The target is a glutaredoxin family protein from Exiguobacterium.

Target sequence: MKITVYTSENCTFCKLQKEFMLEKGLNYTNVNIYESKEKFDAFKSEDGIGTPLTIVEKDNGEKVKIHGFNLLEIEKQLQLSDNN

Starting nanobody binder, numbered sequentially along the chain: QVQLQESGGGLVQAGGSLRLSCAVSGITVSKYSMYWYRQAPGKQRELVAIIFRTGLTGYADSAKGRFTISRDNTKNTVYLQMDNLKPEDTAVYYCNASAGRTSYWGQGTQVTVSS

Predicted complex (target, then binder):
């Protein structure tokens, strides 16, 4: 399973998502979309509109795109929560 | 037995304020990241505010500048102060405690903001 998070500078939700990923012990690749043309083009190729954008590539080849700061959807897609 | 009990909801006029409480038993709130979510009829549940175990806080754009999350470890309680309320803030508000793969939810408290 591979997780990529597209981020930008001065993005408050990106900072919160990074803290959430750390808290959950999730390994991910951070791609700052303004570091290079290559990184920005990669973001747009994933249909990026804004940051954060989270891409989950599962071992079975399934690919999930999560637009925006949506921690509940991340938990659902990664099965990180057991309900009480 | 872990229990999260929200309270403080109700009917309020636009521009008004409410303070929600989430009283927690069975776990220590300082060992969890604490969240407020809300869900309006026909919409997906959305994040409103978070306070991480580290004390960092965050807010959805719709709440920023109007809502404040806080934690009182001596009362094992989390609060959401909601100021300058708008009709679009009308929803059921849920408290959530999360650590690793463990997540606990309250049953929710209704907030209704009239114009």
């Amino acid at each position: 399973m591979k997780i990529t998070v597209y981020t930008s500078e001065n993005c408050t939700f990106c900072k919160l998502q990074k803290e959430f990923m750390l808290e959950k012990g999730l390994n991910y690749t951070n791609v700052n979309i303004y570091e290079s043309k290559e990184k920005f083009d990669a973001f747009k190729s994933e249909d990026g509109i804004g940051t954060p954008l989270t891409i989950v590539e599962k071992d079975n080849g399934e690919k999930v795109k999560i637009h925006g700061f949506n921690l509940l959807e991340i938990e659902k897609q990664l099965q990180l929560s057991d309900n009480n | 037995q872990v229990q999260l009990q929200e309270s403080g909801g109700g009917l309020v006029q636009a521009g008004g304020s409410l303070r929600l409480s989430c009283a927690v038993s069975g776990i220590t709130v300082s060992k969890y990241s604490m969240y407020w979510y809300r869900q309006a009829p026909g919409k997906q549940r959305e994040l409103v505010a978070i306070i991480f175990r580290t004390g960092l806080t965050g807010y959805a754009d719709s709440a920023k500048g109007r809502f404040t999350i806080s934690r009182d470890n001596t009362k094992n309680t989390v609060y959401l102060q909601m100021d300058n309320l708008k009709p679009e803030d009308t929803a059921v508000y849920y408290c959530n405690a999360s650590a690793g793969r463990t997540s606990y939810w309250g049953q929710g408290t209704q907030v209704t903001v009239s114009s």

All structures and effects described here come from computation rather than experiment.

## Candidate 1

The binder receives tryptophan in place of Tyr35 (CDR1), serine in place of Thr57 (CDR2) and tryptophan in place of Tyr104 (CDR3). The starting design has no reliable placement on the target, so their contacts are unknown. The mutated interface is predicted to be less stable. The variant cannot be placed either, leaving the result unexplained, and the starting sequence remains the working design.

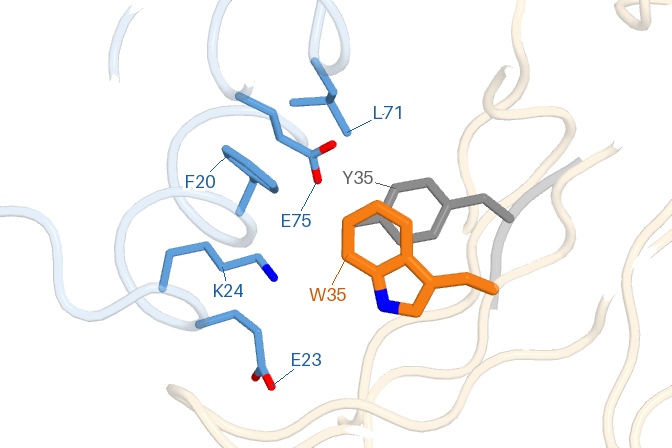
Tryptophan in place of Tyr35 near target Phe20, Glu23 and Leu71, with the old side chain gray, the new one orange and target residues blue. Each close-up shows one of several predicted models, with close polar atoms joined by dashes; the text goes by what most predictions agree on, which may be fewer bonds.

## Candidate 2

Arginine replaces Phe52 and lysine replaces Arg53 in CDR2, while phenylalanine replaces Ser103 in CDR3, again without known contacts. This variant is predicted to be a worse binder than the working design. Its position also stays uncertain, and the mutations are dropped.

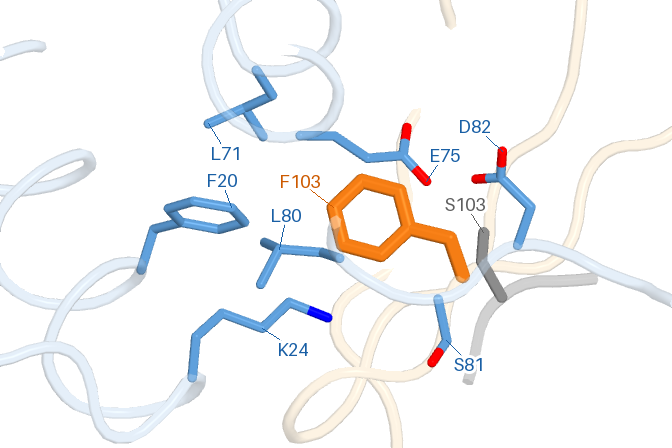
Phenylalanine in place of Ser103, with target Phe20, Leu71, Glu75 and Leu80.

## Candidate 3

Carrying isoleucine in place of Thr57, whose CDR2 contacts are undefined, the binder is expected to interact more strongly with the target. A credible pose emerges, with Ile57 grazing target Leu16. A nonpolar side chain may suit this helical surface, though so light a contact hardly explains the gain. This becomes the working design.

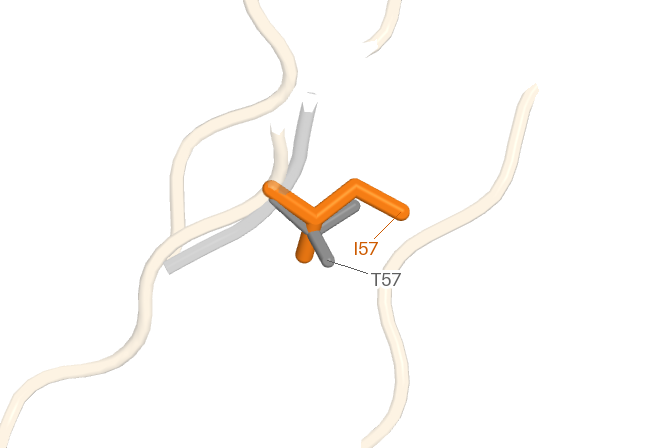
Isoleucine in place of Thr57, with no target residue near enough to draw.

## Candidate 4

Arginine is introduced in place of Ser33, a CDR1 residue that brushes target Glu23. The model indicates severely impaired binding. No dependable pose remains, perhaps because arginine is too large here despite the nearby acid. Ser33 stays.

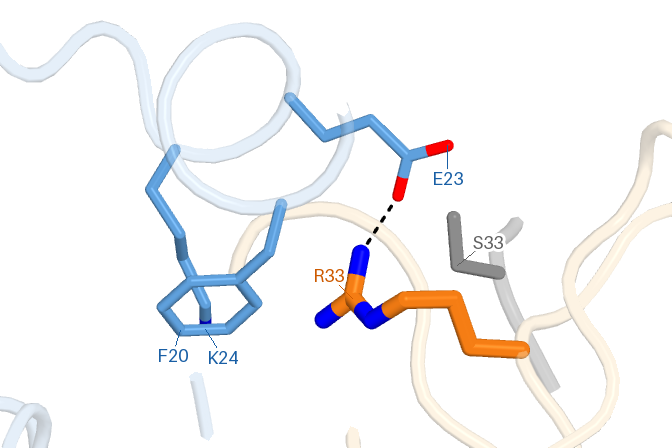
Arginine in place of Ser33, with target Phe20, Glu23 and Lys24.

## Candidate 5

Arginines replace Phe52, Leu56 and Ala99. In CDR2, Phe52 rests against target Leu16, Glu19 and Phe20, and Leu56 against target Lys15, Leu16 and Glu19; Ala99 in CDR3 has no lasting contact. Against the working design, the variant loses heavily on predicted affinity and is set aside. Its placement becomes uncertain, possibly because charged groups sit poorly on the nonpolar patch around target Leu16.

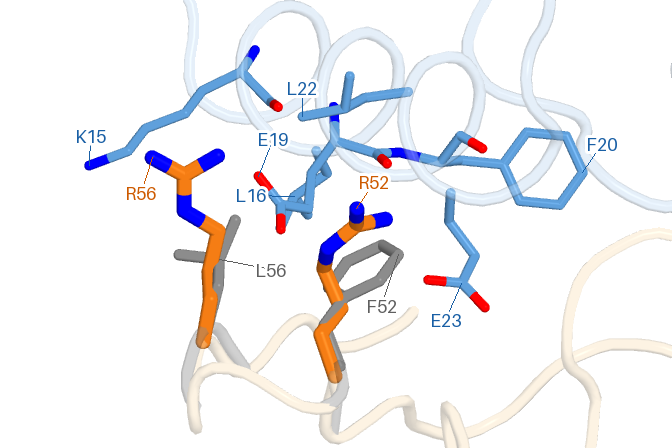
Arginines in place of Phe52 and Leu56, overlaid on the earlier pose near target Lys15, Leu16, Glu19 and Phe20.

## Candidate 6

Phenylalanine in place of Tyr59, which lightly meets target Phe13 from CDR2, is likely a wash for predicted binding. The new ring skims target Phe13 and Leu16, suggesting that the hydroxyl contributes little. The working design keeps tyrosine.

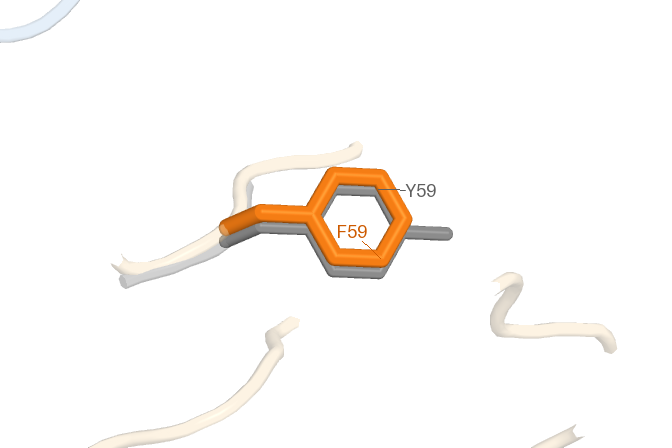
Phenylalanine in place of Tyr59, with no target residue within drawing range.

## Candidate 7

Lysines replace Thr54 and Leu56 in CDR2, and isoleucine replaces Arg101 in CDR3. Thr54 hydrogen-bonds to target Glu19, Leu56 lies along the same helix, and Arg101 leans on target Leu80. The resulting interface is computed to be far less stable, and no convincing pose survives. Disturbing both loops may be responsible, but the effects cannot be separated, and none of the mutations is kept.

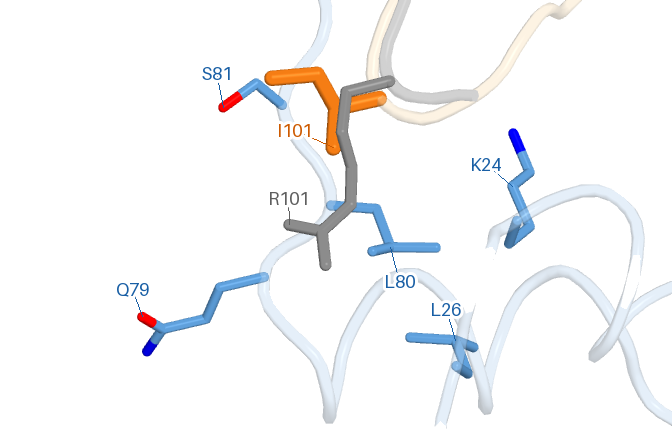
Isoleucine in place of Arg101, with target Lys24, Gln79 and Leu80.

## Candidate 8

Arginine replaces Tyr35, which grazes target Phe20 and Leu71; tyrosine replaces Phe52 on the target's Leu16 patch; and methionine replaces Arg101 beside target Leu80. The variant is modelled as a worse binder and is not retained. Tyr52 adds a hydrogen bond to the backbone of target Leu16, and Met101 preserves the packing. Arg35 forms a salt bridge with target Glu75 but approaches target Lys24, where repulsion may offset the benefit.

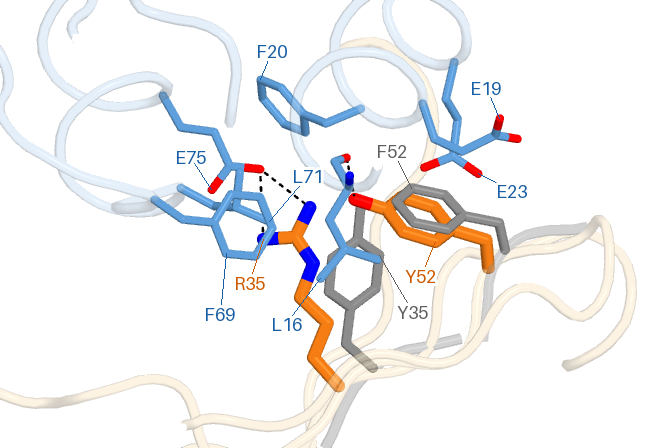
Tyrosine in place of Phe52 and arginine in place of Tyr35, with target Leu16, Phe20, Glu23 and Glu75.

## Candidate 9

Arginine replaces Tyr32 in CDR1, leucine replaces Phe52, and valine replaces Ala99. Of the old residues, only Phe52 steadily engages the target. The predicted interaction is weaker than that of the working design, which stands. Arg32 just reaches target Glu23, Val99 stays out of contact, and Leu52 keeps target Leu16 and Glu19 but not Phe20. Binder Thr54 and Leu56 also let go of target Glu19, and these losses may outweigh new packing by binder Tyr35 and Ile50.

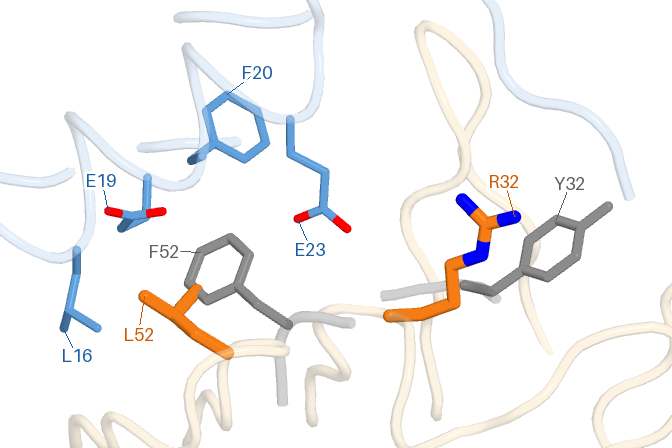
Leucine in place of Phe52 and arginine in place of Tyr32, with target Leu16, Glu19, Phe20 and Glu23.

## Candidate 10

Serine replaces Thr54, the hydrogen-bond partner of target Glu19. In CDR3, arginines replace Gly100, whose backbone bonds to target Lys24, and Thr102, which has no steady partner. The model indicates improved binding. Both hydrogen bonds persist, Arg102 brushes target Lys24 and Asn83, and binder Arg101 now packs against target Asp82. A more positive CDR3 may suit this acidic loop, although no mutation is isolated. All three enter the working design.

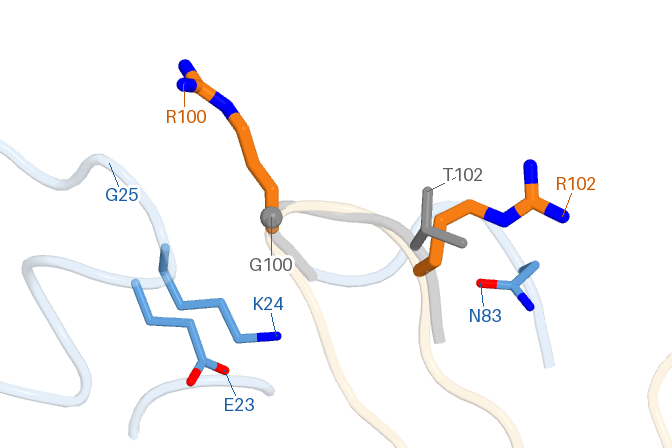
Arginines in place of Gly100 and Thr102, with target Glu23, Lys24 and Asn83.

## Candidate 11

Histidine is placed at position 52, where the binder's phenylalanine covers target Leu16, Glu19 and Phe20. The variant falls far behind on predicted affinity and can no longer be placed with confidence. In this background, the smaller, more polar ring probably gives up needed hydrophobic packing, and the mutation is not adopted.

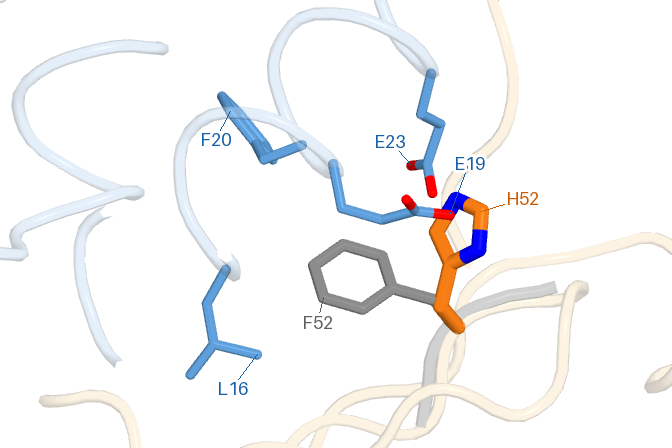
Histidine in place of Phe52, superposed on the earlier pose with target Leu16, Glu19 and Phe20.

## Candidate 12

Tryptophan in place of Tyr35, which now hydrogen-bonds to target Glu23, is likely a large setback for predicted binding. Trp35 packs against target Phe20 and Leu71 but lacks that bond, and binder Ser103 loses its backbone bond to target Asn83. Although binder Phe52 and Arg53 gain contacts with target Glu23, the bulkier ring may displace CDR3. Tyr35 remains.

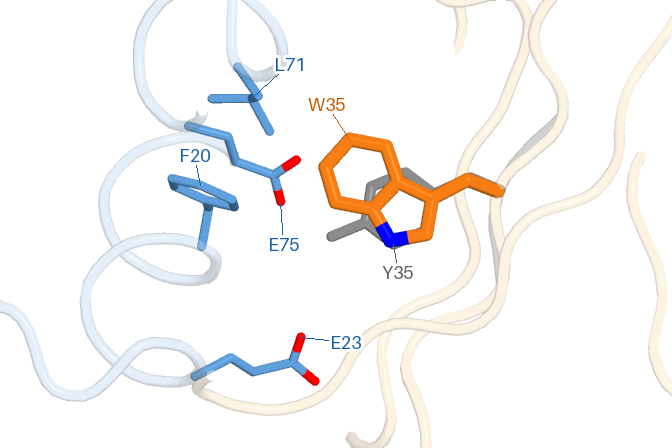
Tryptophan in place of Tyr35, with target Phe20, Glu23, Leu71 and Glu75.

## Candidate 13

Histidine replaces Phe52 on the target's Leu16 patch; valine replaces Ala99, which skims target Glu23 and Lys24; and arginine replaces Ser103, whose backbone bonds to target Asn83. The interface is predicted to be more stable, and this becomes the working design.

The pose shifts. Arg103 keeps the backbone bond, lies against target Leu72 and forms a salt bridge with target Glu75. His52 retains target Leu16 and Glu19, while Val99 has no steady contact. Binder Tyr35, Leu47 and Ile50 gain hydrophobic packing, as binder Ser54 and Leu56 release target Glu19. Since histidine alone fares badly, its companions apparently compensate, plausibly through Arg103, though the three mutations are not separated.

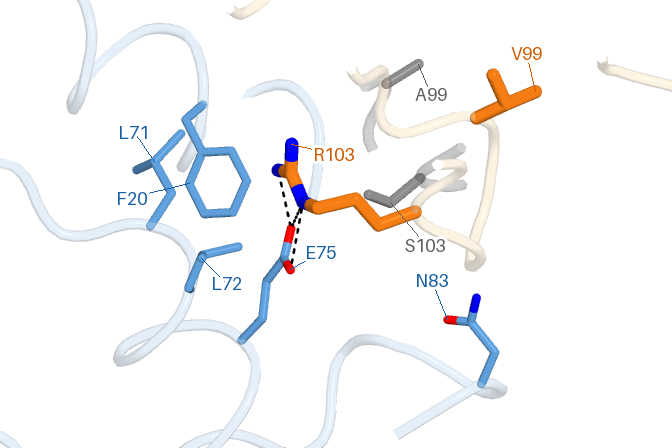
Arginine in place of Ser103 and valine in place of Ala99, with the old binder overlaid on the new pose near target Leu72, Glu75 and Asn83.

## Candidate 14

Tyrosine replaces Ile57 and lysine replaces Tyr59, both lightly touching the target helix around Phe13. Glutamine replaces Arg101, which grips the target loop through backbone bonds to Gln79 and Asp82, packing on Leu80 and a salt bridge with Asp82. The variant is predicted to be a much worse binder and is discarded. It has no reliable pose; neutral glutamine cannot form the salt bridge, but the CDR2 mutations may also contribute.

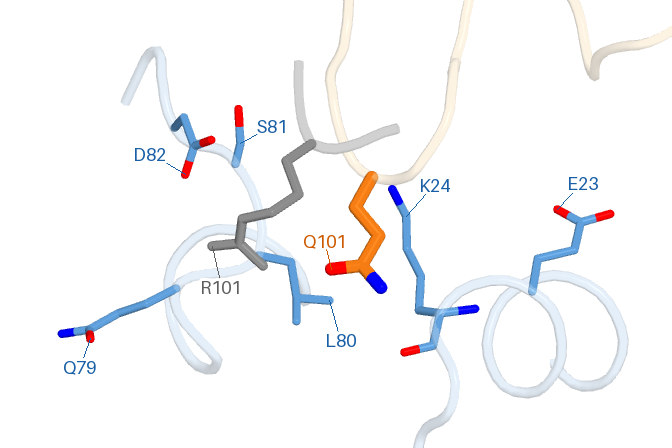
Glutamine in place of Arg101, overlaid on the earlier pose with target Gln79, Leu80 and Asp82.

## Candidate 15

With histidine in place of Gly58, a CDR2 residue grazing target Thr12, Phe13 and Leu16, the binder is expected to interact far more weakly. The pose becomes uncertain, suggesting that this close approach leaves no room for a ring. Glycine is retained.

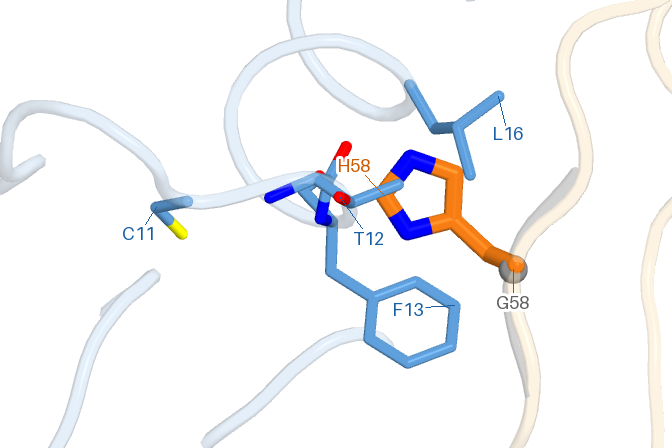
Histidine in place of Gly58, superposed on the earlier pose with target Thr12, Phe13 and Leu16.

## Candidate 16

Aspartate replaces Arg103, which engages target Leu72, Glu75 and Asn83. The model indicates greatly impaired binding, with no trustworthy placement. A short acidic side chain presumably loses the packing and repels target Glu75, supporting a real role for the arginine, which stays.

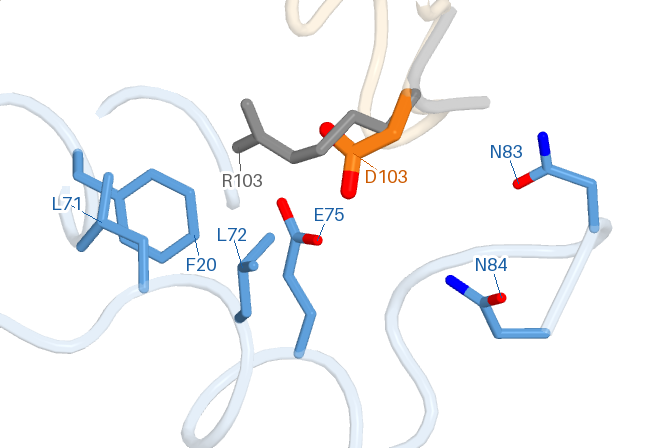
Aspartate in place of Arg103, overlaid on the earlier pose with target Leu72, Glu75 and Asn83.

## Candidate 17

Valine replaces Leu56, which rests on target Thr12 and Leu16; tryptophan replaces Ser98, a CDR3 residue hydrogen-bonded to target Lys24; and asparagine replaces Arg101 at the target's Asp82 loop. The variant loses by a wide margin on predicted affinity and is dropped. Val56 reaches only target Leu16, and Trp98 trades its hydrogen bond for broad packing. Asn101 still touches target Asp82 but lacks the salt bridge, while binder Arg103 loses its bond to target Asn83. The added bulk apparently cannot repay these polar losses.

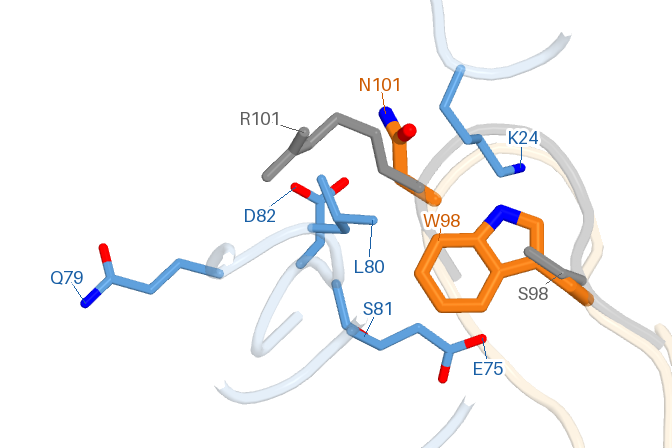
Asparagine in place of Arg101 and tryptophan in place of Ser98, with target Lys24, Glu75, Leu80 and Asp82.

## What the predictions favor

The best design is candidate 13, which carries His52, Ser54, Ile57, Val99, Arg100, Arg102 and Arg103. It has a confidently modelled interface and far better predicted binding than the start.

Its sequence is: QVQLQESGGGLVQAGGSLRLSCAVSGITVSKYSMYWYRQAPGKQRELVAIIHRSGLIGYADSAKGRFTISRDNTKNTVYLQMDNLKPEDTAVYYCNASVRRRRYWGQGTQVTVSS

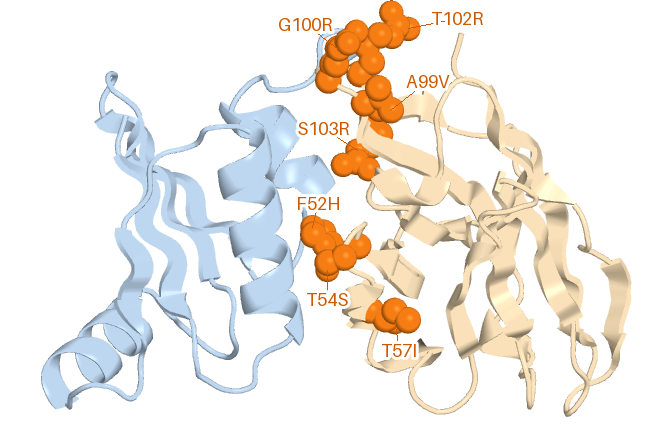
The whole complex, with the target pale blue, the binder pale orange and side chains differing from the start as orange spheres.

The predictions favor nonpolar cover for the target's hydrophobic surface. Binder Leu47, Ile50 and Leu56 together cover target Phe13, Leu16 and Phe69, while binder Tyr35, Tyr37 and Trp105 meet target Leu71 and Leu72. Isoleucine is preferred to threonine at binder position 57. At position 52, histidine is accommodated only alongside the mutations at 99 and 103.

They also favor long, positive side chains facing the target's acids: binder Arg53 with target Glu23, Arg101 with Asp82, and Arg103 with Glu75. Binder Ser98 and the backbone of Arg100 supply hydrogen bonds to target Lys24.

Single mutations argue against arginine at binder position 33, tryptophan at 35, histidine at 58 and negative charge at 103. Combined mutations caution, less decisively, against positive charge at 52 or 56 and against replacing Arg101.